# Nanobody substitutions at the interface with a Cyanophyceae nucleotidyltransferase family protein

Target, a nucleotidyltransferase family protein from Cyanophyceae: MNRQEILHKITTHQSQLEALGIKSLELFGSVAKNNTHINSDIDLLAEFSQPISLFQFIRIKLYLQDILGHPVDLGTREALKENLRQPILQELIRVF

Starting nanobody, numbered sequentially: QVQLAESGGGLVQPGGSLRLSCSASGGINSNMIMGWYRQAPGKQRELVASIIMSKFGVTNYADSVKGRFTISRDNVEKRVYLEMNNLKPEDTAVYYCNAPDLVTQYWGQGTQVTVSS

Predicted structure:
């Protein structure tokens, strides 16, 4: 699945993702650079409208995996390791 | 079946630091949550910190420990750590490692942390 297909599928489900608590969603990593391998995970960063439980976070991760049909690594800006934060933030592609 | 073992507890003066470790054996996967609870004498067991065992390690903390405690994990060694800084007498408790799943919660035997002058 290429970058544009991923963006389209996520955008099609935007209303449901917002209803689950997502304020914004950004793509990064190999898919954002359009440099994917068959086994590459889809790397996403989420911002939430309100604090959520870790169980709800996993529920959202699994929902994204279901709609994309591919493994998803879901994170937050706070969960990024400090030495990797700036490079990743410079490559983000806003999905919504 | 998951088995949990805590270590790193002890006696420390106010303002001091400790690092707790929890090792896990059995089926740990990237969708599991692991964490630390504590129980002081006569009190209910309360959440301290939890972390998703995924690549990014998304965390949650009790308000009373934010800024002082840091939870982290090592998915290769199947370990979770709690770095406790600026310890206060109120932090005195038995600290338990926890790994809930949909059917069962797994608990360690606990490690005592005592903060006293």
């Amino acid at each position: 699945m290429n970058r544009q297909e991923i963006l389209h599928k996520i955008t099609t489900h935007q209303s449901q993702l917002e209803a689950l608590g997502i304020k914004s969603l950004e793509l990064f990593g190999s898919v954002a650079k359009n440099n994917t391998h068959i086994n590459s995970d889809i790397d996403l960063l989420a911002e939430f409208s309100q604090p959520i439980s870790l169980f709800q976070f996993i529920r959202i991760k699994l929902y994204l995996q279901d709609i994309l049909g591919h493994p998803v690594d879901l994170g937050t800006r706070e969960a990024l390791k400090e030495n990797l934060r700036q490079p990743i933030l410079q490559e983000l592609i806003r999905v919504f | 079946q998951v088995q949990l073992a805590e270590s790193g507890g002890g006696l420390v003066q106010p303002g001091g630091s400790l690092r707790l470790s929890c090792s896990a054996s059995g089926g740990i996967n990237s969708n599991m949550i692991m964490g630390w609870y504590r129980q002081a004498p006569g009190k209910q067991r309360e959440l301290v910190a939890s972390i998703i065992m995924s690549k990014f390690g998304v965390t949650n903390y009790a308000d009373s420990v934010k800024g002082r405690f840091t939870i982290s994990r090592d998915n290769v060694e199947k370990r979770v750590y709690l770095e406790m800084n600026n310890l206060k007498p109120e932090d005195t408790a038995v600290y338990y490692c926890n790994a809930p799943d949909l059917v069962t919660q797994y608990w360690g035997q606990g490690t005592q942390v005592t903060v006293s002058s």

All structures and binding effects here are computed, and however plausible, they remain unmeasured predictions.

## CDR1 and CDR2 contacts

The first variant changes binder I to R at position 33 and F to L at position 56. I33 packs against target L54, F55 and I58, and F56 against target F28, D73, L74, G75 and L80. The predicted result is a regression from the parent, the best design so far and here the starting nanobody. No reliable pose emerges. Charge on a hydrophobic patch or the missing ring could be responsible.

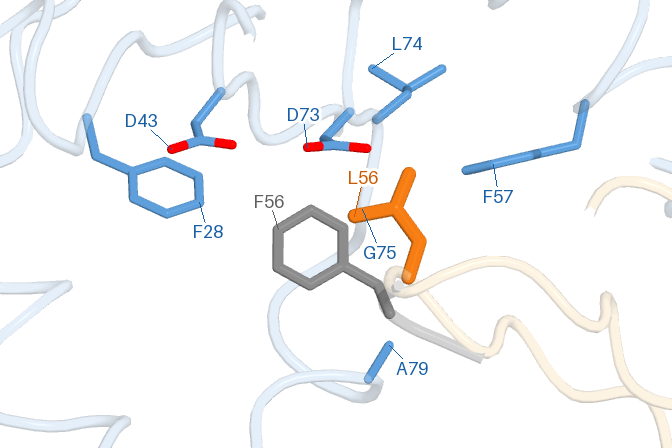
F to L at position 56, overlaid on the parent's pose near target F28, D73 and L74, with the old side chain gray, the new orange and target residues blue. Each close-up shows one of several predicted models, with close polar atoms joined by dashes; the text follows the consensus of the predictions, so the two can differ.

Next come S to N at position 30, which grazes target K61, and F to Y at position 56, beside target F28. Predicted binding is worse than the parent's. The binder cannot be placed confidently, and neither substitution can be blamed individually.

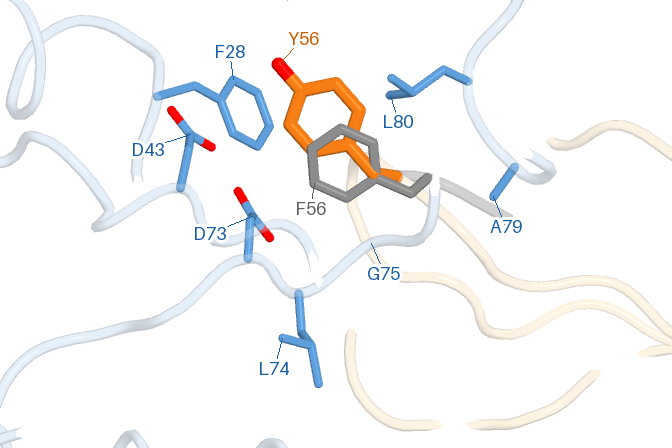
F to Y at position 56, with target F28, D43 and D73.

Binder I52 rests on target L54, F57 and I58. With I to Y at position 52, the binder is predicted to bind less tightly. Its pose is uncertain, but tyrosine is plausibly too bulky for this helical surface.

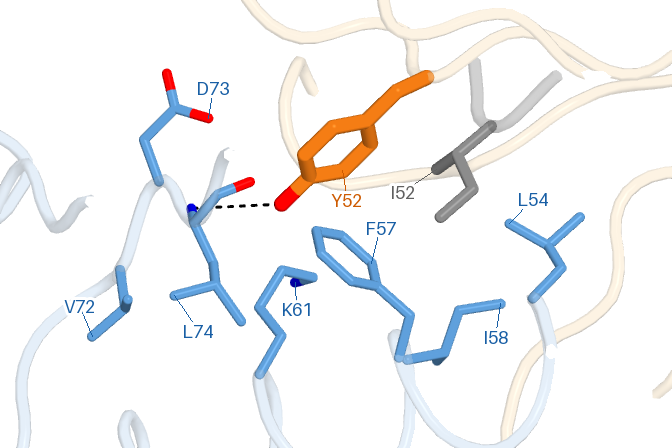
I to Y at position 52, with target L54, F57 and I58.

I to V at position 33 shortens the side chain on target L54, F55 and I58, while V to T at position 58 alters one contacting target F57. The variant looks like a step backward in the prediction. No dependable pose results, though both substitutions could weaken hydrophobic packing.

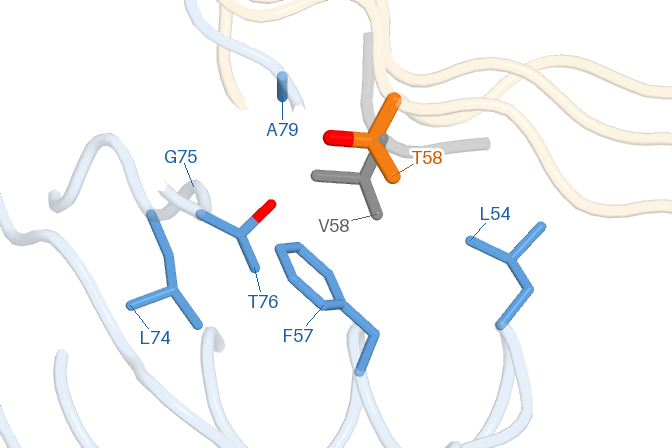
V to T at position 58, with target L54 and F57.

Another variant pairs I to A at position 51, which skims target L54, with F to L at position 56, beside target F28. Carrying both, the binder is impaired in predicted binding. Its placement is unresolved. Leucine 56 has now featured in two losses, but never alone.

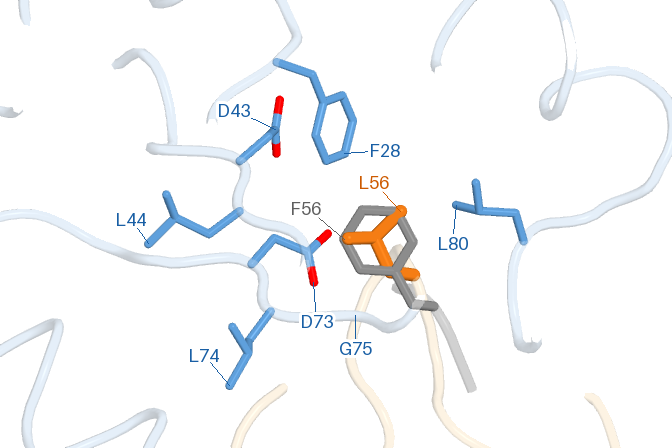
F to L at position 56, with target F28, D73 and L74.

F to M at position 56 replaces only the ring lying against target F28, D73, L74, G75 and L80. The predicted effect on binding is neutral, and the parent is retained. Methionine keeps target F28, L74 and G75 and trades the others for L45 and A79, while the binder's S30 backbone gains a hydrogen bond to target K61. A flexible hydrophobic chain can apparently stand in for the ring.

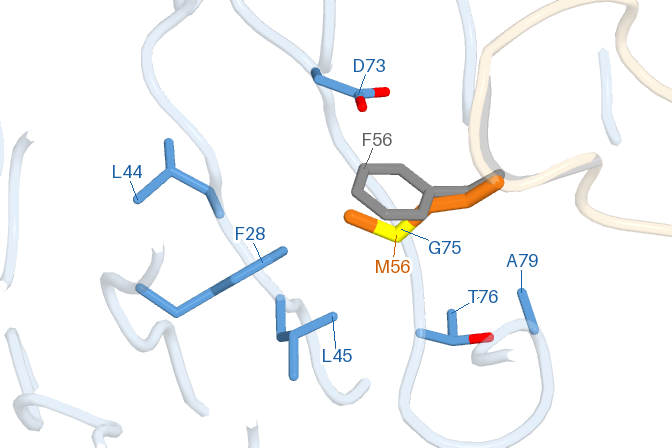
F to M at position 56, with target F28, L45 and A79.

M to V at position 34, which has no persistent target contact, accompanies V to T at position 58, on target F57. The prediction is a regression from the parent, with no trustworthy pose. Threonine 58 recurs in a loss, suggesting that a hydroxyl suits this aromatic contact poorly, although position 34 may also matter through the binder's fold.

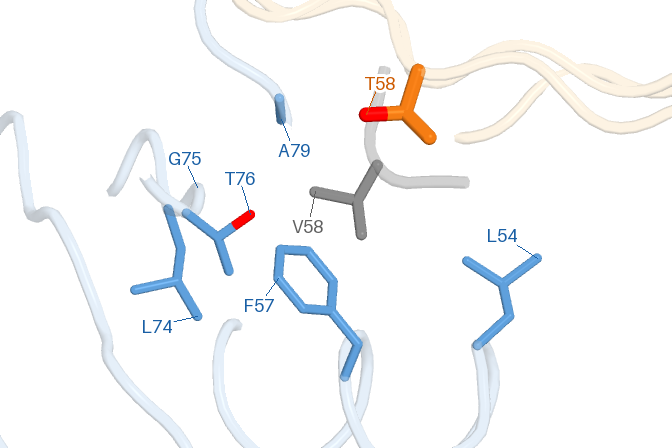
V to T at position 58, with target F57 and L54.

## CDR3 and the CDR2 residues near target L54

In CDR3, P to N at position 100 replaces a residue lying against target F55. Predicted binding is better than the parent's, and this variant becomes the parent. Asparagine keeps the contact, binder L102 now reaches target F55 and I58, and binder V58 reaches target L54. Removing proline's backbone constraint may let the loop settle against the helix.

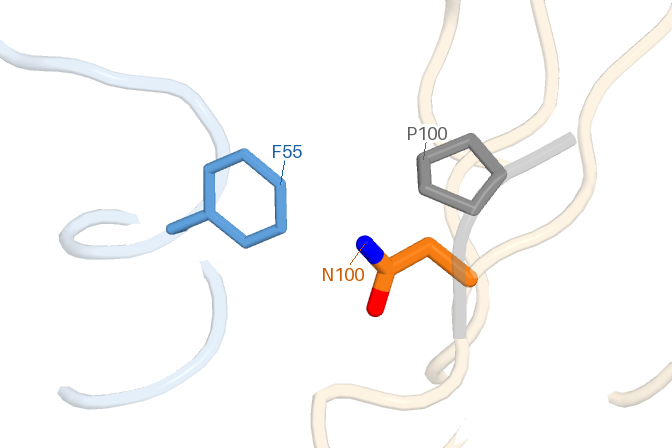
P to N at position 100, with target F55.

I to N at position 52, on target L54, F57 and I58, is combined with F to W at position 56, beside target F28. With these, the binder is predicted to bind far less tightly. No credible pose is found. An amide on the hydrophobic patch, an oversized ring, or both could account for this.

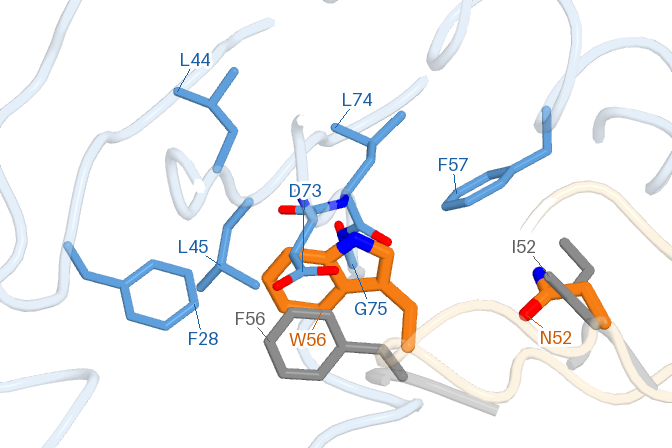
I to N at position 52 and F to W at position 56, overlaid on the parent's pose near target F28, F57 and D73.

The next substitutions are I to V at position 51, at the fringe of target L54, and I to T at position 52, on target L54, F57 and I58. The prediction looks like a wash, so neither is kept. Both residues preserve their contacts. Threonine shares isoleucine's branching at the beta carbon, so shape may matter more here than strict hydrophobicity.

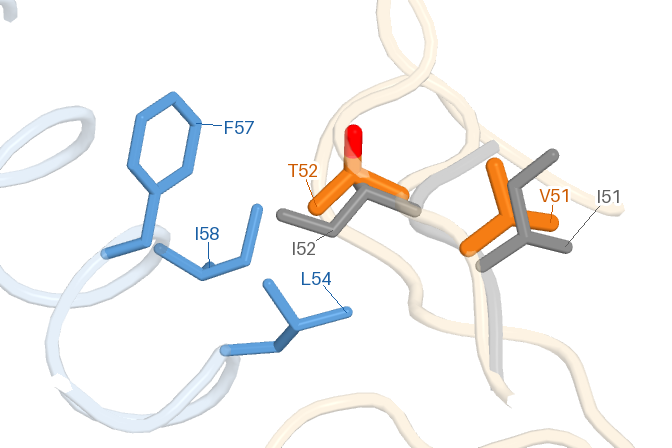
I to V at position 51 and I to T at position 52, with target L54, F57 and I58.

I to V at position 51, marginal to target L54, returns with L to Q at position 102, which contacts target F55 and I58. Carrying these, the binder is essentially unchanged in predicted binding, and the parent stays. Glutamine holds target I58 but gives up F55, suggesting that this edge tolerates some polarity.

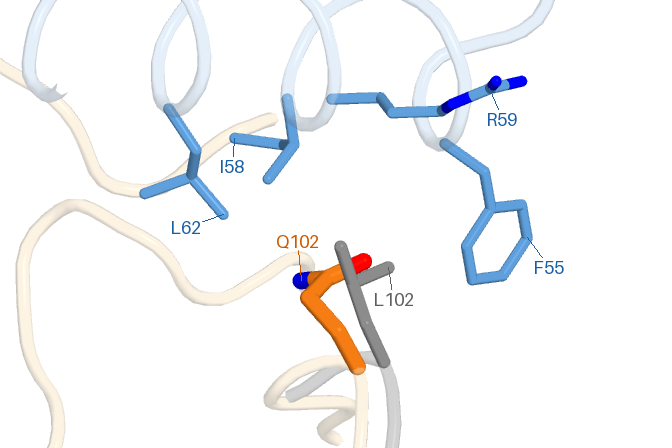
L to Q at position 102, with target F55, I58 and R59.

N to D at position 100 and L to I at position 102 alter two residues on target F55, the latter also touching target I58. The predicted effect is a reduction in binding. Aspartate only brushes target F55, and isoleucine retains just I58. Loosening both contacts with that ring may be the cost, perhaps compounded by the charge.

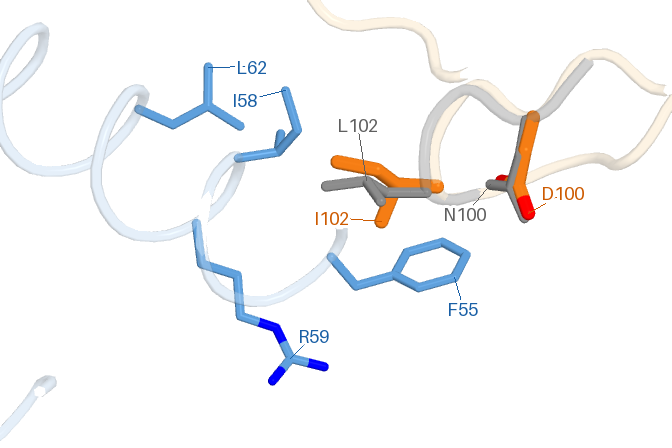
N to D at position 100 and L to I at position 102, with target F55, I58 and R59.

S to A at position 50 and S to G at position 54 replace serines that lightly touch target L54 and K61, respectively. The prediction is an improvement on the parent, and both are carried forward. Alanine still only grazes target L54, glycine makes no lasting contact, and binder V58 loses target L54. These contacts do not explain the gain, though glycine might ease the CDR2 turn.

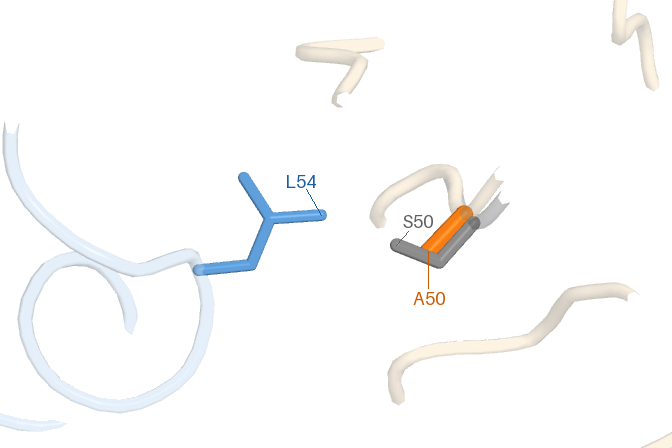
S to A at position 50, with target L54.

## Target K61 and the adjoining helical face

N to P at position 31 replaces a residue hydrogen-bonded to target K61. Predicted binding is worse than the parent's. Proline makes no stable contact, and a hydrogen bond from the binder's S30 backbone to the same lysine also disappears. Losing this polar anchor is the likely cause.

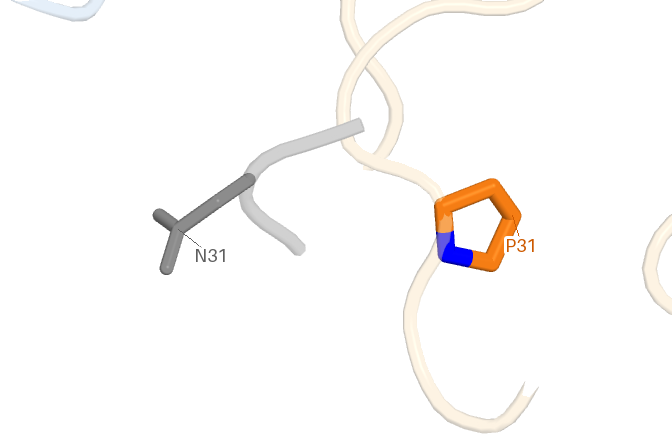
N to P at position 31, with the parent overlaid on the new pose and no target residue near enough to draw.

I to Y at position 51, barely reaching target L54, is paired with I to L at position 52, on target L54, F57 and I58. With both, the binder is predicted to bind far less tightly. Tyrosine remains peripheral, and leucine loses target L54, although binder V58 regains it. Altered branching at 52 or crowding at 51 may distort the fit.

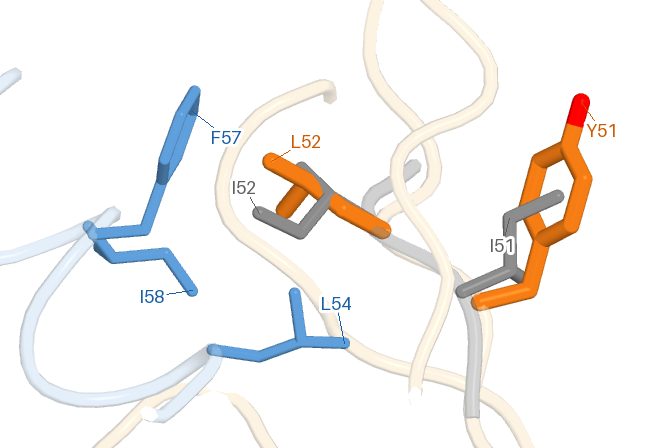
I to Y at position 51 and I to L at position 52, with target L54, F57 and I58.

A to L at position 50 enlarges a residue skimming target L54, while N to T at position 100 changes one on target F55. In the prediction the pair makes little difference, and it is not adopted. Both new side chains meet target F55, so extra contact with this ring does not necessarily help.

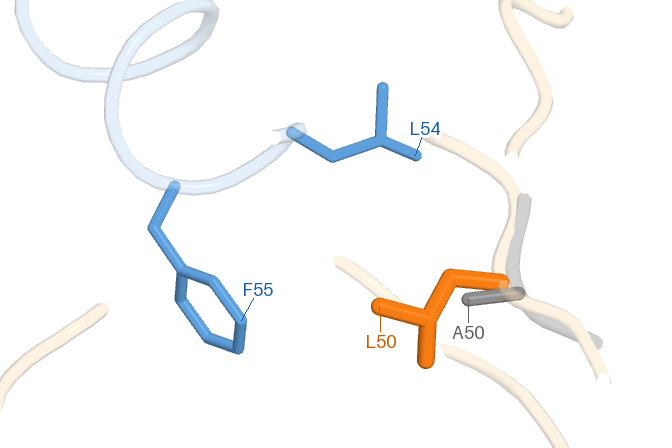
A to L at position 50, with target L54 and F55.

I to M at position 33 and L to F at position 102 change residues that share target F55 and I58, with I33 also on target L54. Carrying them, the binder is severely impaired in predicted binding. Phenylalanine keeps its contacts and binder V58 gains target L54, but methionine loses target I58 and binder N100 leaves target F55. The longer and bulkier side chains may disrupt a close fit.

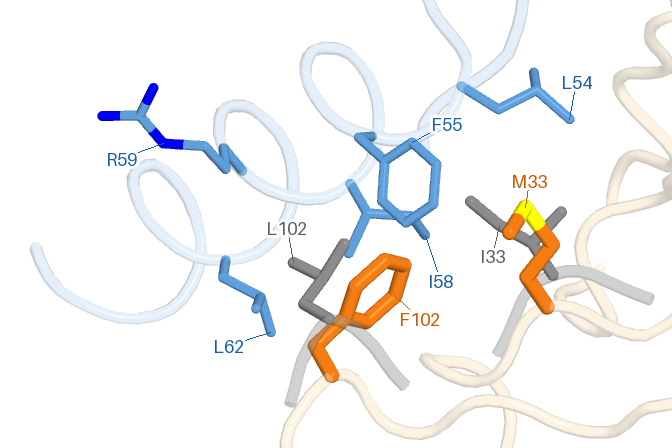
I to M at position 33 and L to F at position 102, with target L54, F55 and I58.

I to P at position 52, on target L54, F57 and I58, comes with N to D at position 100, on target F55. The predicted effect is a large reduction in binding, without a well-defined pose. Proline may deform CDR2, and aspartate again brings charge to a hydrophobic surface.

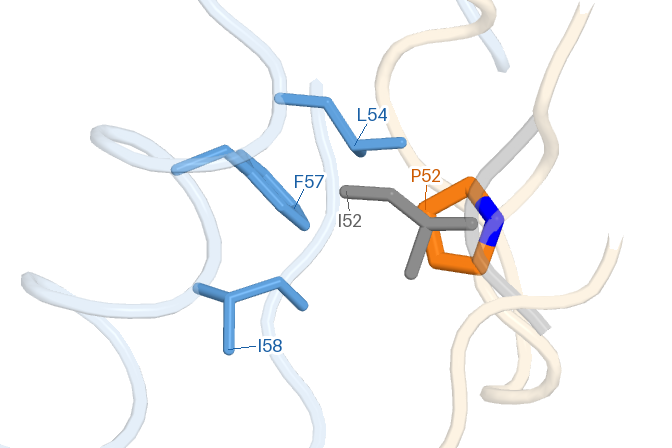
I to P at position 52, with target L54, F57 and I58.

## CDR2 beside target F28 and D43

F to Y at position 56, against target F28, D73, L74, G75 and L80, is combined with G to W at position 57, which just reaches target A79. The prediction is an improvement on the parent, and both are kept. Tyrosine retains all those contacts except L74 and hydrogen-bonds to target D43, while tryptophan stays marginal. The new bond may help, but tyrosine also appeared in a losing pair on an earlier parent, so the credit cannot be assigned.

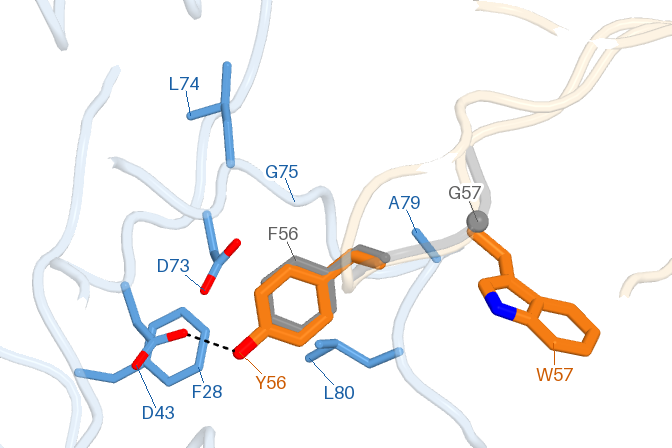
F to Y at position 56 and G to W at position 57, with target F28, D43 and A79.

## The interface as a whole

The best design carries A50, G54, Y56, W57 and N100. Its predicted binding is far better than the starting nanobody's, and its modelled interface is moderately confident.

Final sequence: QVQLAESGGGLVQPGGSLRLSCSASGGINSNMIMGWYRQAPGKQRELVAAIIMGKYWVTNYADSVKGRFTISRDNVEKRVYLEMNNLKPEDTAVYYCNANDLVTQYWGQGTQVTVSS

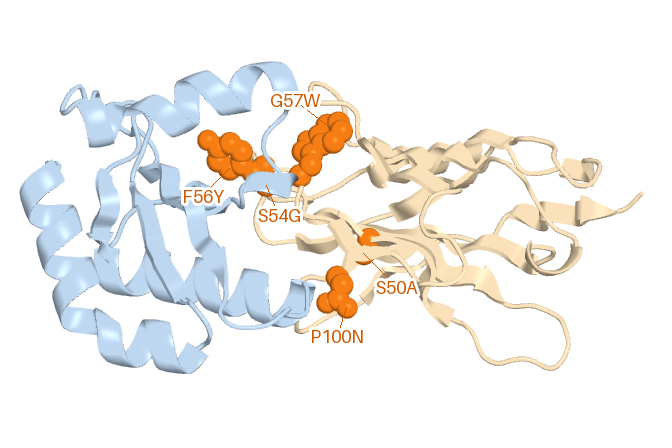
The final complex, with the target pale blue, the binder pale orange and side chains differing from the start as orange spheres.

The predictions favor compact hydrophobic coverage of target L54, F55, F57 and I58 by binder I33, I52 and V58, with framework N60 also touching target L54. Position 52 appears to prefer a beta-branched side chain. In CDR3, asparagine is favored over proline at 100, with L102 alongside it on the helix.

Near target F28, binder position 56 accommodates phenylalanine, methionine or, together with W57, tyrosine. Polar anchors flank this packing: binder K55 forms a salt bridge with target D43, Y56 hydrogen-bonds to the same aspartate, and N31 and the S30 backbone engage target K61. The small A50 and G54 are favored as a pair.

The clearest things to avoid are tyrosine at 52 and proline at 31. On the weaker evidence of paired substitutions, the predictions also disfavor replacing I33, leucine or tryptophan at 56, threonine at 58 and aspartate at 100.